The binder in this run, a nanobody (VHH), covered a surface of 4a-hydroxytetrahydrobiopterin dehydratase from Ottowia made mostly of helices and loops. A helix carrying both nonpolar and charged side chains ran through the site, bordered by neighbouring loops and the start of the target chain. All structures and binding effects described here were computed, and none was measured.

Target sequence: MSTLPGWRTTTLNAAPAIEKHWRLPGFRQAMALAQAVADLAEQLNHHPDLLVSYGHCTVRWTTHDAGGVTALDLDAARHTDALAERLGATAHTA

Starting nanobody: QVQLVESGGGLVQAGGSLRLSCAASGRSISNYPVGWFRQAPGKERDIVAAIGWLGGDTYYADSVKGRFTISRDNAKNTVYLQMNSLKPEDTAVYYCNAARYPPRGGPRDLSWGQGTQVTVSS

Structure prediction before any mutation:
């Protein structure tokens, strides 16, 4: 039985979403995770918000036309976790 | 489009159990992501649990992990939420959501049920 560890609900800007933060060794590795998530988003035709900074990558999923989080976002989060694991990213609790 | 009907809610004492059903019609949801959400009066809708489209992997909010189990019966076109060790904090209207990733051009197959009330008394 799996969970969405480290995924947090956010209400920033009053738009419900789920988001998770990863730590990576540097900027290039953070960009690699972001690119992997972008490729996933294109395959799903469902796109997240991405924020990359030195040593960090943040991914935020929501379904805008539904006004918040749906089953799509939860499934996308599972795929995101698998990508991050393959790339050696460590979950970071804010 | 898929239509969803939740059932199985009711009044139960703390420590008790309920099993919610999300029955789908109009289209098979066997490979749709399905999620359970809940909304208490005056609060925003919360994530409870989800089951994925590609292998049935499950996901739980931390507040329900170990107590709730989501499952799928594709023959009945139904997703379940088994809720054990219920607490007053679990009191809410429970909704299911089924969605399919959209083809290019936007989402089209996203449905919410009407909800089923769960009330947990102390």
């Amino acid at each position: 039985m799996s969970t969405l560890p480290g995924w947090r609900t956010t209400t920033l800007n009053a738009a419900p979403a789920i988001e998770k933060h990863w730590r990576l060794p540097g900027f290039r590795q953070a960009m690699a995770l972001a690119q992997a998530v972008a490729d996933l988003a294109e395959q799903l035709n469902h796109h997240p918000d991405l924020l990359v900074s030195y040593g960090h990558c943040t991914v935020r999923w929501t379904t805008h036309d539904a006004g918040g989080v749906t089953a799509l976002d939860l499934d996308a989060a599972r795929h995101t976790d698998a990508l991050a694991e393959r790339l050696g990213a460590t979950a970071h609790t804010a | 489009q898929v239509q969803l009907v939740e059932s199985g809610g009711g009044l139960v004492q703390a420590g008790g159990s309920l099993r919610l059903s999300c029955a789908a019609s109009g289209r098979s949801i066997s490979n749709y992501p399905v999620g359970w959400f809940r909304q208490a009066p005056g609060k925003e809708r919360d994530i409870v649990a989800a089951i994925g489209w590609l292998g049935g992997d499950t996901y739980y909010a931390d507040s329900v992990k170990g107590r709730f189990t989501i499952s799928r019966d594709n023959a009945k076109n139904t997703v379940y939420l088994q809720m054990n060790s219920l607490k007053p904090e679990d009191t809410a209207v429970y909704y299911c959501n089924a969605a399919r990733y959209p083809p290019r051009g936007g989402p089209r197959d996203l449905s919410w049920g009407q909800g089923t009330q769960v009330t947990v008394s102390s």

Residues are numbered sequentially along each chain, without an antibody numbering scheme. In the starting model, the binder's CDR1 and framework lay against target residues between Val69 and Asp75, CDR2 reached target Arg78, Thr3 and Leu4, and CDR3 extended to the loop around target Asn45. Each round edited the best design so far, called the baseline, and was compared with it. Edits always refer to the binder.

## Round 1: R108Y and L110I

The CDR3 edits R108Y and L110I were together predicted to be beneficial. Binder Arg108 had made no lasting contact, whereas Tyr108 hydrogen-bonded to target His46 and packed against His46, Thr63, Asp65 and Leu72. Binder Ile110 kept the leucine's contact with target Ala66 but lost that with Thr70. Tyrosine suits such a mixed patch, offering a broad ring and a polar tip, and it seemed the likelier source of the gain. Both edits entered the baseline.

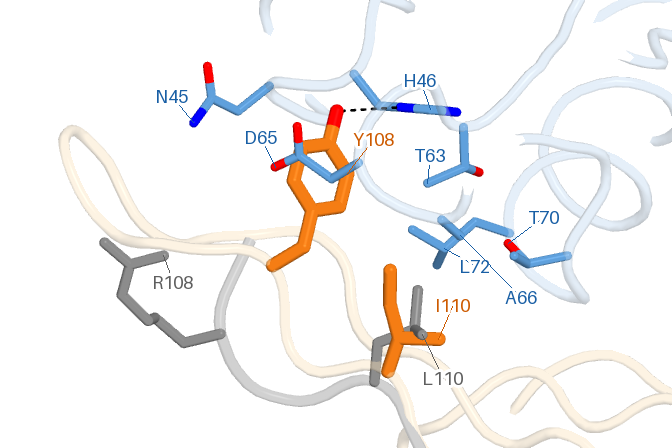
R108Y and L110I near target His46, Thr63, Asp65, Ala66 and Leu72, with old side chains in gray, new ones in orange and target residues in blue. Dashes in these pictures mark polar contacts in a single prediction; the description keeps to bonds found in a majority of the models.

## Round 2: P33Y, Y101R and I110L

With P33Y, Y101R and I110L, predicted binding was much weaker, and the complex could not be modelled reliably. In the baseline, binder Tyr101 in CDR3 packed against target Leu44, His46, Leu72 and Asp75, and hydrogen-bonded to Asp75 and the backbone of Leu72 and Ala76. A flexible, charged arginine would be unlikely to reproduce that fit. Leu110 merely restored the starting residue, but the tyrosine at position 33 in CDR1 may also have contributed. The edits were dropped.

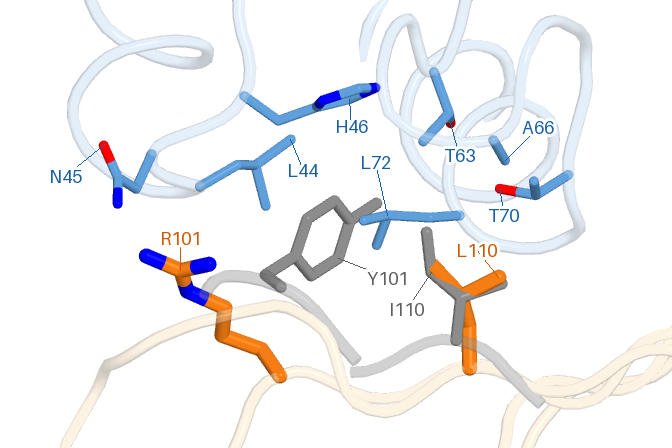
Y101R and I110L beside target Leu44, His46, Ala66 and Leu72.

## Round 3: R100M and P102Q

The variant carrying R100M and P102Q, both in CDR3, was predicted to bind far worse and was discarded. Binder Arg100 had only grazed target Leu72, and Met100 found no stable partner. Binder Pro102 had rested on target Asn45 and hydrogen-bonded to it through the backbone, while Gln102 hardly reached it. Proline restricts backbone motion, so its removal may have loosened the loop, although an effect of Met100 could not be excluded.

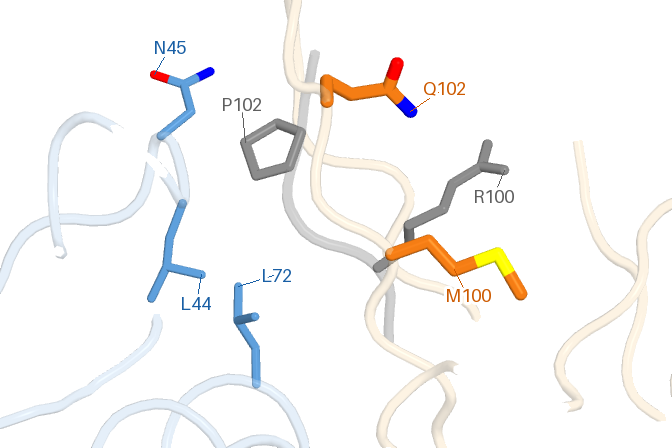
P102Q and R100M with target Leu44, Asn45 and Leu72.

## Round 4: P33M

On its own, P33M was predicted to be neutral. Binder Pro33 had packed against Ala71, Leu72 and Asp75 on the target helix. Met33 kept the Leu72 and Asp75 contacts and lost Ala71, while binder Tyr59 picked up target Leu74. This looked like an even exchange of packing, and the baseline kept its proline.

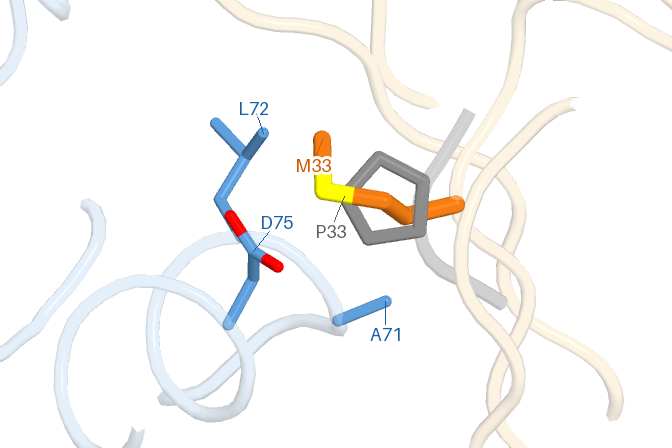
P33M against target Ala71, Leu72 and Asp75.

## Round 5: Y59F

Y59F, in CDR2, left predicted binding about the same. Binder Tyr59 packed on target Leu4 in this baseline, and Phe59 did likewise. The two differ only by a hydroxyl, which apparently added little here. The edit was not kept.

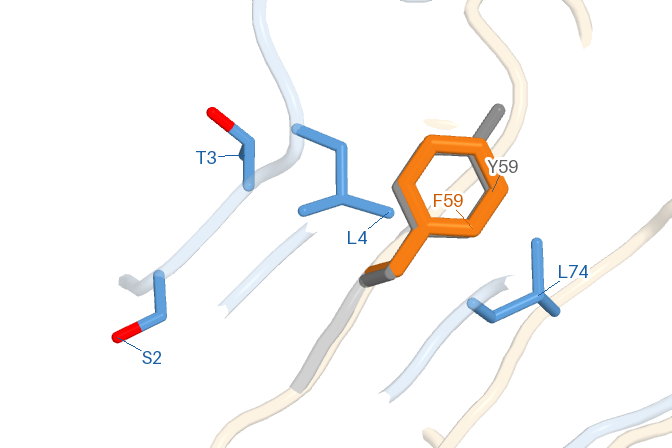
Y59F near target Ser2, Thr3, Leu4 and Leu74.

## Round 6: Y108Q

Y108Q was predicted to be deleterious. Binder Gln108 still hydrogen-bonded to target His46, but the ring's packing on His46, Thr63, Asp65 and Leu72 disappeared. Binder Pro103 also lost its backbone hydrogen bond to target Asn45. A polar group alone thus seemed insufficient, and the ring may have helped to steady the rest of CDR3. Tyr108 stayed.

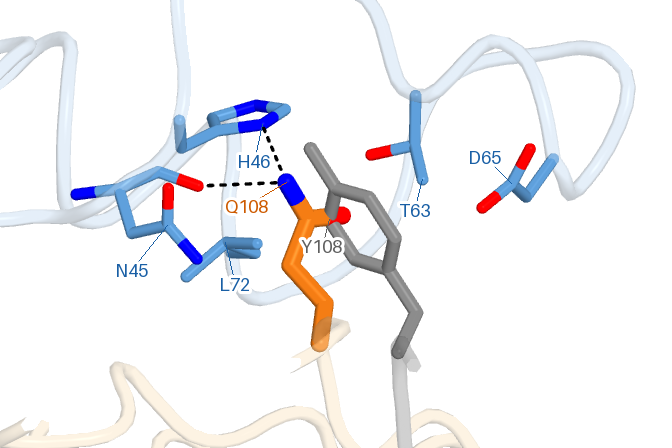
Y108Q with target Asn45, His46, Thr63, Asp65 and Leu72.

## Round 7: D57N, Y59G and I110V

The combination of D57N, Y59G and I110V was predicted to be neutral. In CDR2, binder Asn57 gave up the aspartate's salt bridge with target Arg78, and Gly59 lost the packing on Leu4, keeping only faint contacts. Binder Val110 touched target Thr70 as well as Ala66. Elsewhere, binder Phe37 gained target Leu74 and binder Pro33 lost target Leu72. Either the original CDR2 side chains contributed little or the new packing offset their loss. The baseline was unchanged.

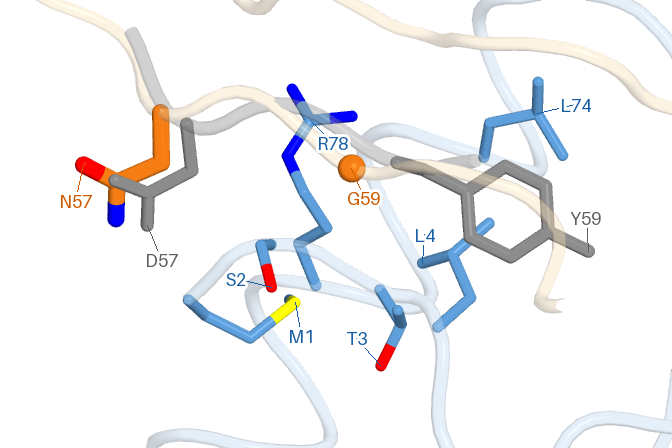
Y59G and D57N facing target Ser2, Thr3, Leu4 and Arg78.

## Round 8: P33F

Predicted binding was essentially unchanged by P33F, which was not adopted. Binder Phe33 covered the same target residues as the proline, namely Ala71, Leu72 and Asp75. The position evidently had room for a ring, which made Y101R the stronger suspect in round 2, though tyrosine itself was never tried alone at position 33.

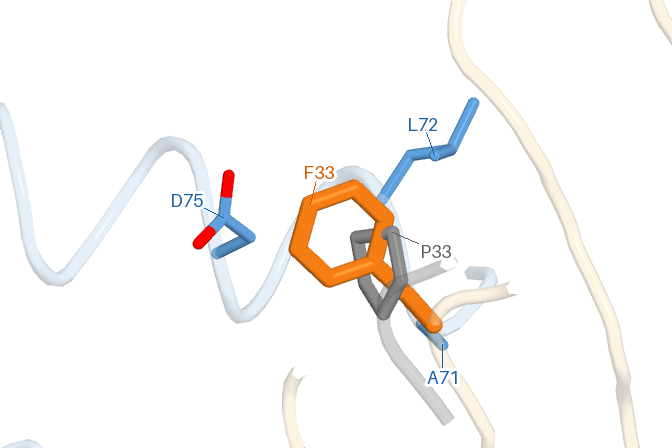
P33F over target Ala71, Leu72 and Asp75.

## Round 9: G52A, D57G and P102M

G52A, D57G and P102M gave weaker predicted binding and were set aside. Binder Ala52 in CDR2 only brushed target Asp75, as the glycine had, and Gly57 lost the salt bridge with target Arg78. Binder Met102 lost the proline's packing and backbone hydrogen bond at target Asn45. Next door, binder Tyr101 no longer packed on target His46 or hydrogen-bonded to Asp75 and the Leu72 backbone. Since loss of the salt bridge had been tolerated in round 7, a disturbed CDR3 was the more plausible cause.

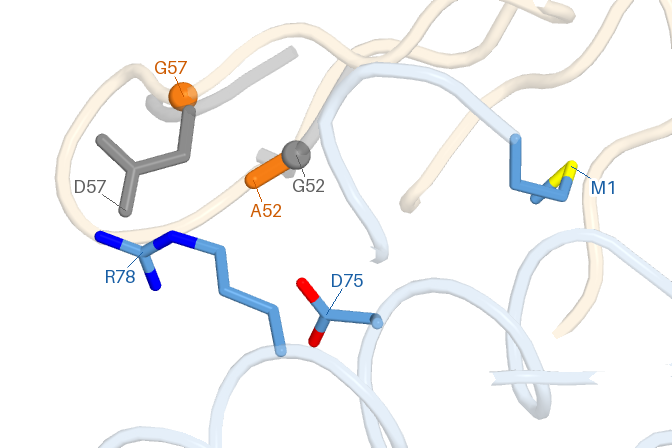
D57G and G52A near target Met1, Asp75 and Arg78.

## Round 10: D57P, P102A and Y108F

A design with D57P, P102A and Y108F was predicted to bind worse. Binder Pro57 made no persistent contact, and Ala102 kept the backbone hydrogen bond to target Asn45 without the packing. Binder Phe108, lacking a hydroxyl, lost target His46 and Leu72 and retained Thr63 and Asp65. The neighbours shifted too: binder Tyr101 left target Leu44 and the Leu72 backbone for Asn45 and Asp65, and binder Ala99 moved from target Leu72 to Thr70. CDR3 appeared to have settled less favorably, but no single edit could be blamed. None was retained.

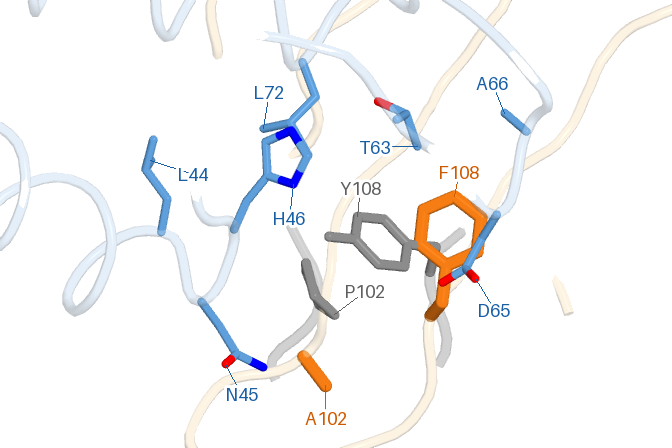
Y108F and P102A with target Asn45, His46, Thr63, Asp65 and Leu72.

## Round 11: G35F

G35F was predicted to be strongly deleterious, and no dependable binding pose emerged. Binder Gly35, at the end of CDR1, had lain just within reach of target Ala71. A glycine with little contact can mark a spot with no room for a large side chain, and the ring probably collided with the target helix or nearby binder residues. The glycine stayed.

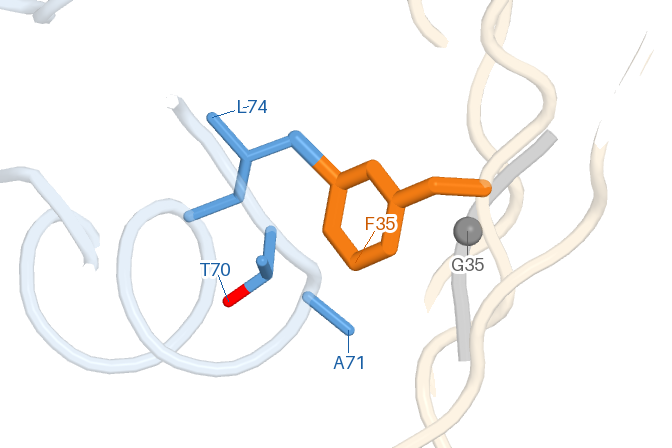
G35F beside target Thr70, Ala71 and Leu74.

## Round 12: G35K and D57S

Predicted binding was far weaker with G35K and D57S, again without a trustworthy pose. Serine could not replace binder Asp57 in its salt bridge with target Arg78, but other substitutions there had not had so drastic an effect. The more likely problem was binder Lys35, which would bring both bulk and charge to the tight space by target Ala71. Both edits were rejected.

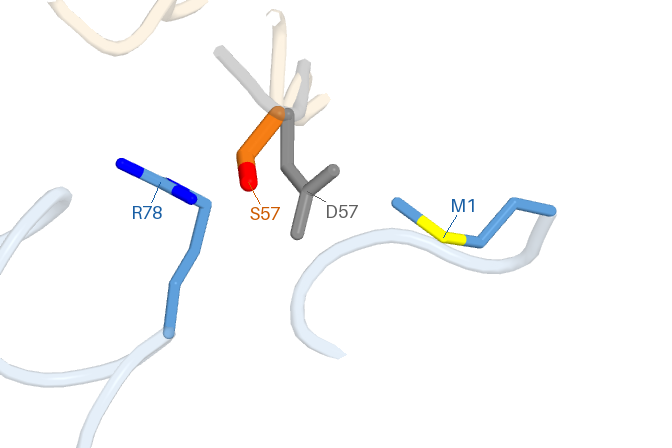
D57S near target Met1 and Arg78, with the variant laid onto the earlier design's pose.

## Round 13: P33M, D57W and Y59D

P33M, D57W and Y59D were jointly predicted to be beneficial. Binder Met33 covered the same helix residues as the proline. Where binder Asp57 had contacted only target Arg78, Trp57 lay across Ala71, Leu74, Asp75 and Arg78 and hydrogen-bonded to Asp75. An indole is well suited to this, since it covers nonpolar surface while donating a hydrogen bond to a carboxylate.

Binder Asp59 traded target Leu4 for packing on Met1 and Thr3, and hydrogen-bonded to the backbone and side chains of Ser2 and Thr3. A short acidic side chain is a natural acceptor for such backbone amides and hydroxyls. Binder framework residues Tyr60 and Lys65 also engaged target Ser2, through a backbone hydrogen bond and packing respectively. In exchange, binder Ala50 lost target Leu74 and binder Asn97 lost its bond to the target Ala71 backbone. As P33M alone had been neutral, the gain probably came from CDR2, with the shares of its edits unresolved. All three were carried forward.

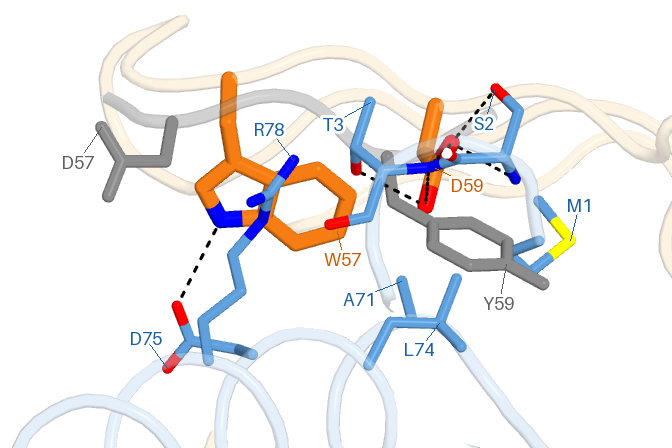
Y59D and D57W with target Met1, Ser2, Thr3, Ala71, Leu74, Asp75 and Arg78.

## Round 14: A99V

With A99V, in CDR3, predicted binding was stronger. Binder Ala99 had packed only on target Leu72, whereas Val99 also reached Thr70 and Ala71. Framework Ile47 of the binder gained target Thr70, and binder Asp59 formed a salt bridge with target Arg78. The small branched side chain seemed to fill spare room at the start of the helix without crowding it. Val99 joined the baseline.

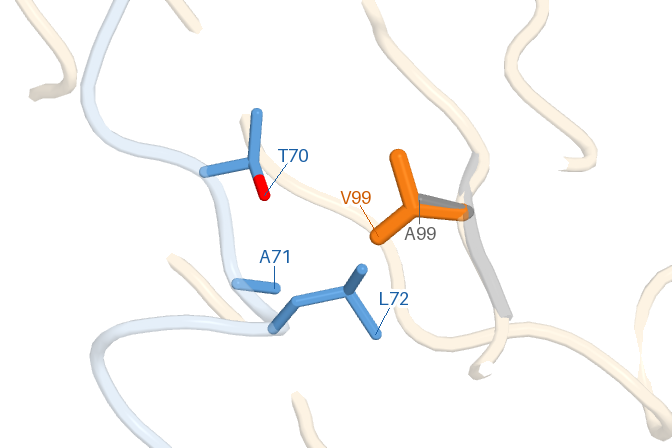
A99V against target Thr70, Ala71 and Leu72.

## Round 15: M33P, D59Y and I110E

M33P, D59Y and I110E together were predicted to be strongly deleterious. Binder Tyr59 packed on target Leu4 and Leu74 but gave up the hydrogen bonds to Ser2 and Thr3 and the Arg78 salt bridge, and binder Tyr60 let go of Ser2. Binder Pro33 lacked the methionine's contact with target Asp75. Binder Trp57 lost target Ala71 and binder Ile47 lost target Thr70, although binder Asn97 regained its bond to the Ala71 backbone.

Binder Glu110 kept target Ala66 but lost Asp65, whose like charge may have repelled it. That repulsion and the lost polar network could each have mattered. The baseline stood.

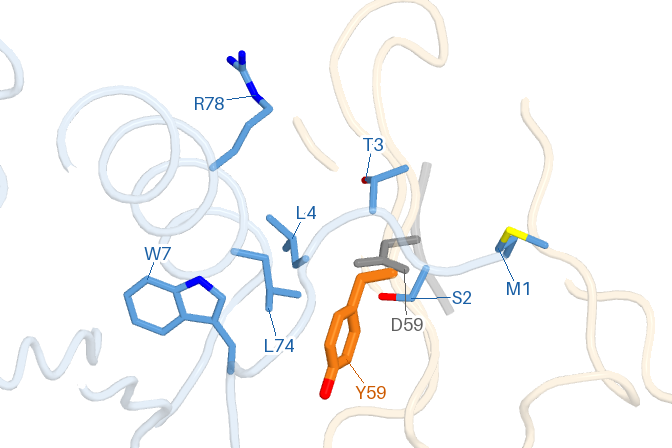
D59Y near target Met1, Ser2, Thr3, Leu4, Leu74 and Arg78.

## Round 16: S28T and W53S

The pair S28T and W53S was predicted to be neutral. Neither binder position, in CDR1 and CDR2 respectively, held a contact with the target before or after. The salt bridge between binder Asp59 and target Arg78 disappeared at no clear cost, suggesting that it was a minor part of the aspartate's role. The edits were not kept.

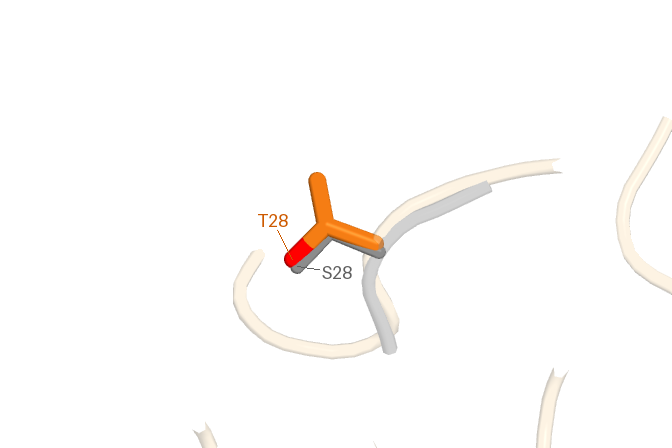
S28T, with no target residue close enough to be drawn.

## Round 17: V99H

The V99H variant was predicted to bind much worse. Binder His99 kept target Leu72, reached Thr63 and hydrogen-bonded to Thr70, but lost the valine's packing on Thr70 and Ala71. The larger, polar ring probably fitted poorly in a space that had accepted alanine and favored valine, and the new hydrogen bond did not compensate. Val99 remained.

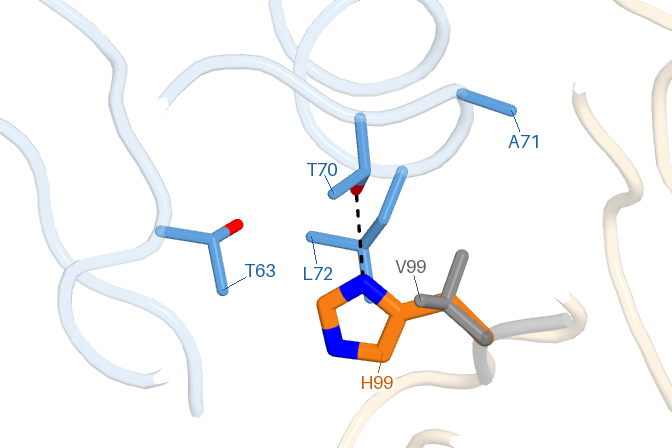
V99H with target Thr63, Thr70, Ala71 and Leu72.

## Round 18: S28T

S28T alone made no appreciable difference to predicted binding. Like the serine, binder Thr28 stayed clear of the target, consistent with round 16. The baseline was left as it was.

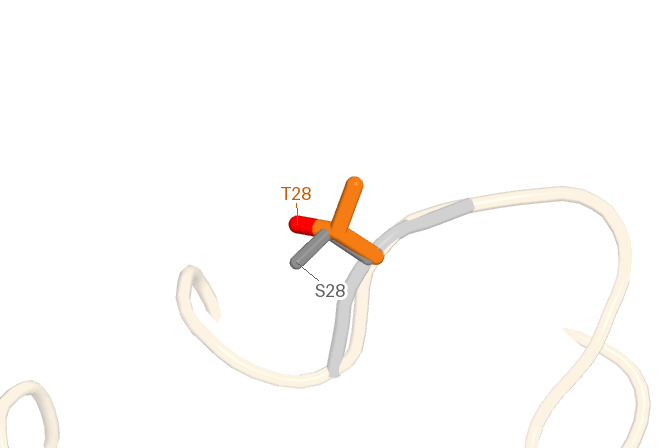
S28T on its own, with no target residue near enough to appear.

## The resulting design and what the predictions favor

The best design was the baseline set in round 14, carrying P33M, D57W, Y59D, A99V, R108Y and L110I. It was predicted to bind far better than the starting nanobody, and its interface was modelled with confidence.

Final nanobody: QVQLVESGGGLVQAGGSLRLSCAASGRSISNYMVGWFRQAPGKERDIVAAIGWLGGWTDYADSVKGRFTISRDNAKNTVYLQMNSLKPEDTAVYYCNAVRYPPRGGPYDISWGQGTQVTVSS

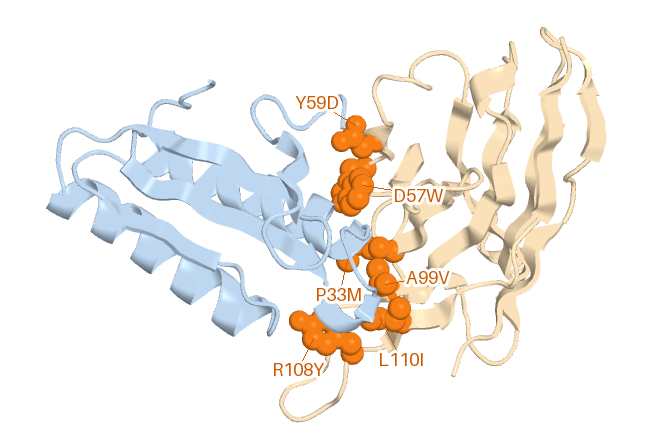
The whole final complex, with the target in pale blue, the binder in pale orange and side chains that differ from the start as orange spheres.

The predictions favored a binder that covered the target helix from Ala71 to Arg78 and held the loops on either side. In CDR3, that meant tyrosines at positions 101 and 108, combining ring packing with hydrogen bonds around target His46, Leu72 and Asp75, and a small branched nonpolar residue at 99. Pro102 beside target Asn45 appeared worth keeping, since every variant without it had weaker predicted binding, though all carried other edits. In CDR2, the favored pairing was tryptophan at 57 across the helix and aspartate at 59 against target Ser2 and Thr3.

Binder position 33 accepted proline, methionine or phenylalanine, position 110 appeared comfortable with an aliphatic residue, and the edits at 28 and 53 mattered little. The predictions argued against large side chains in place of Gly35, histidine at 99 and loss of the ring at 108. With less certainty, because they were tried only in combination, they also disfavored arginine at 101 and an acidic residue at 110 next to target Asp65.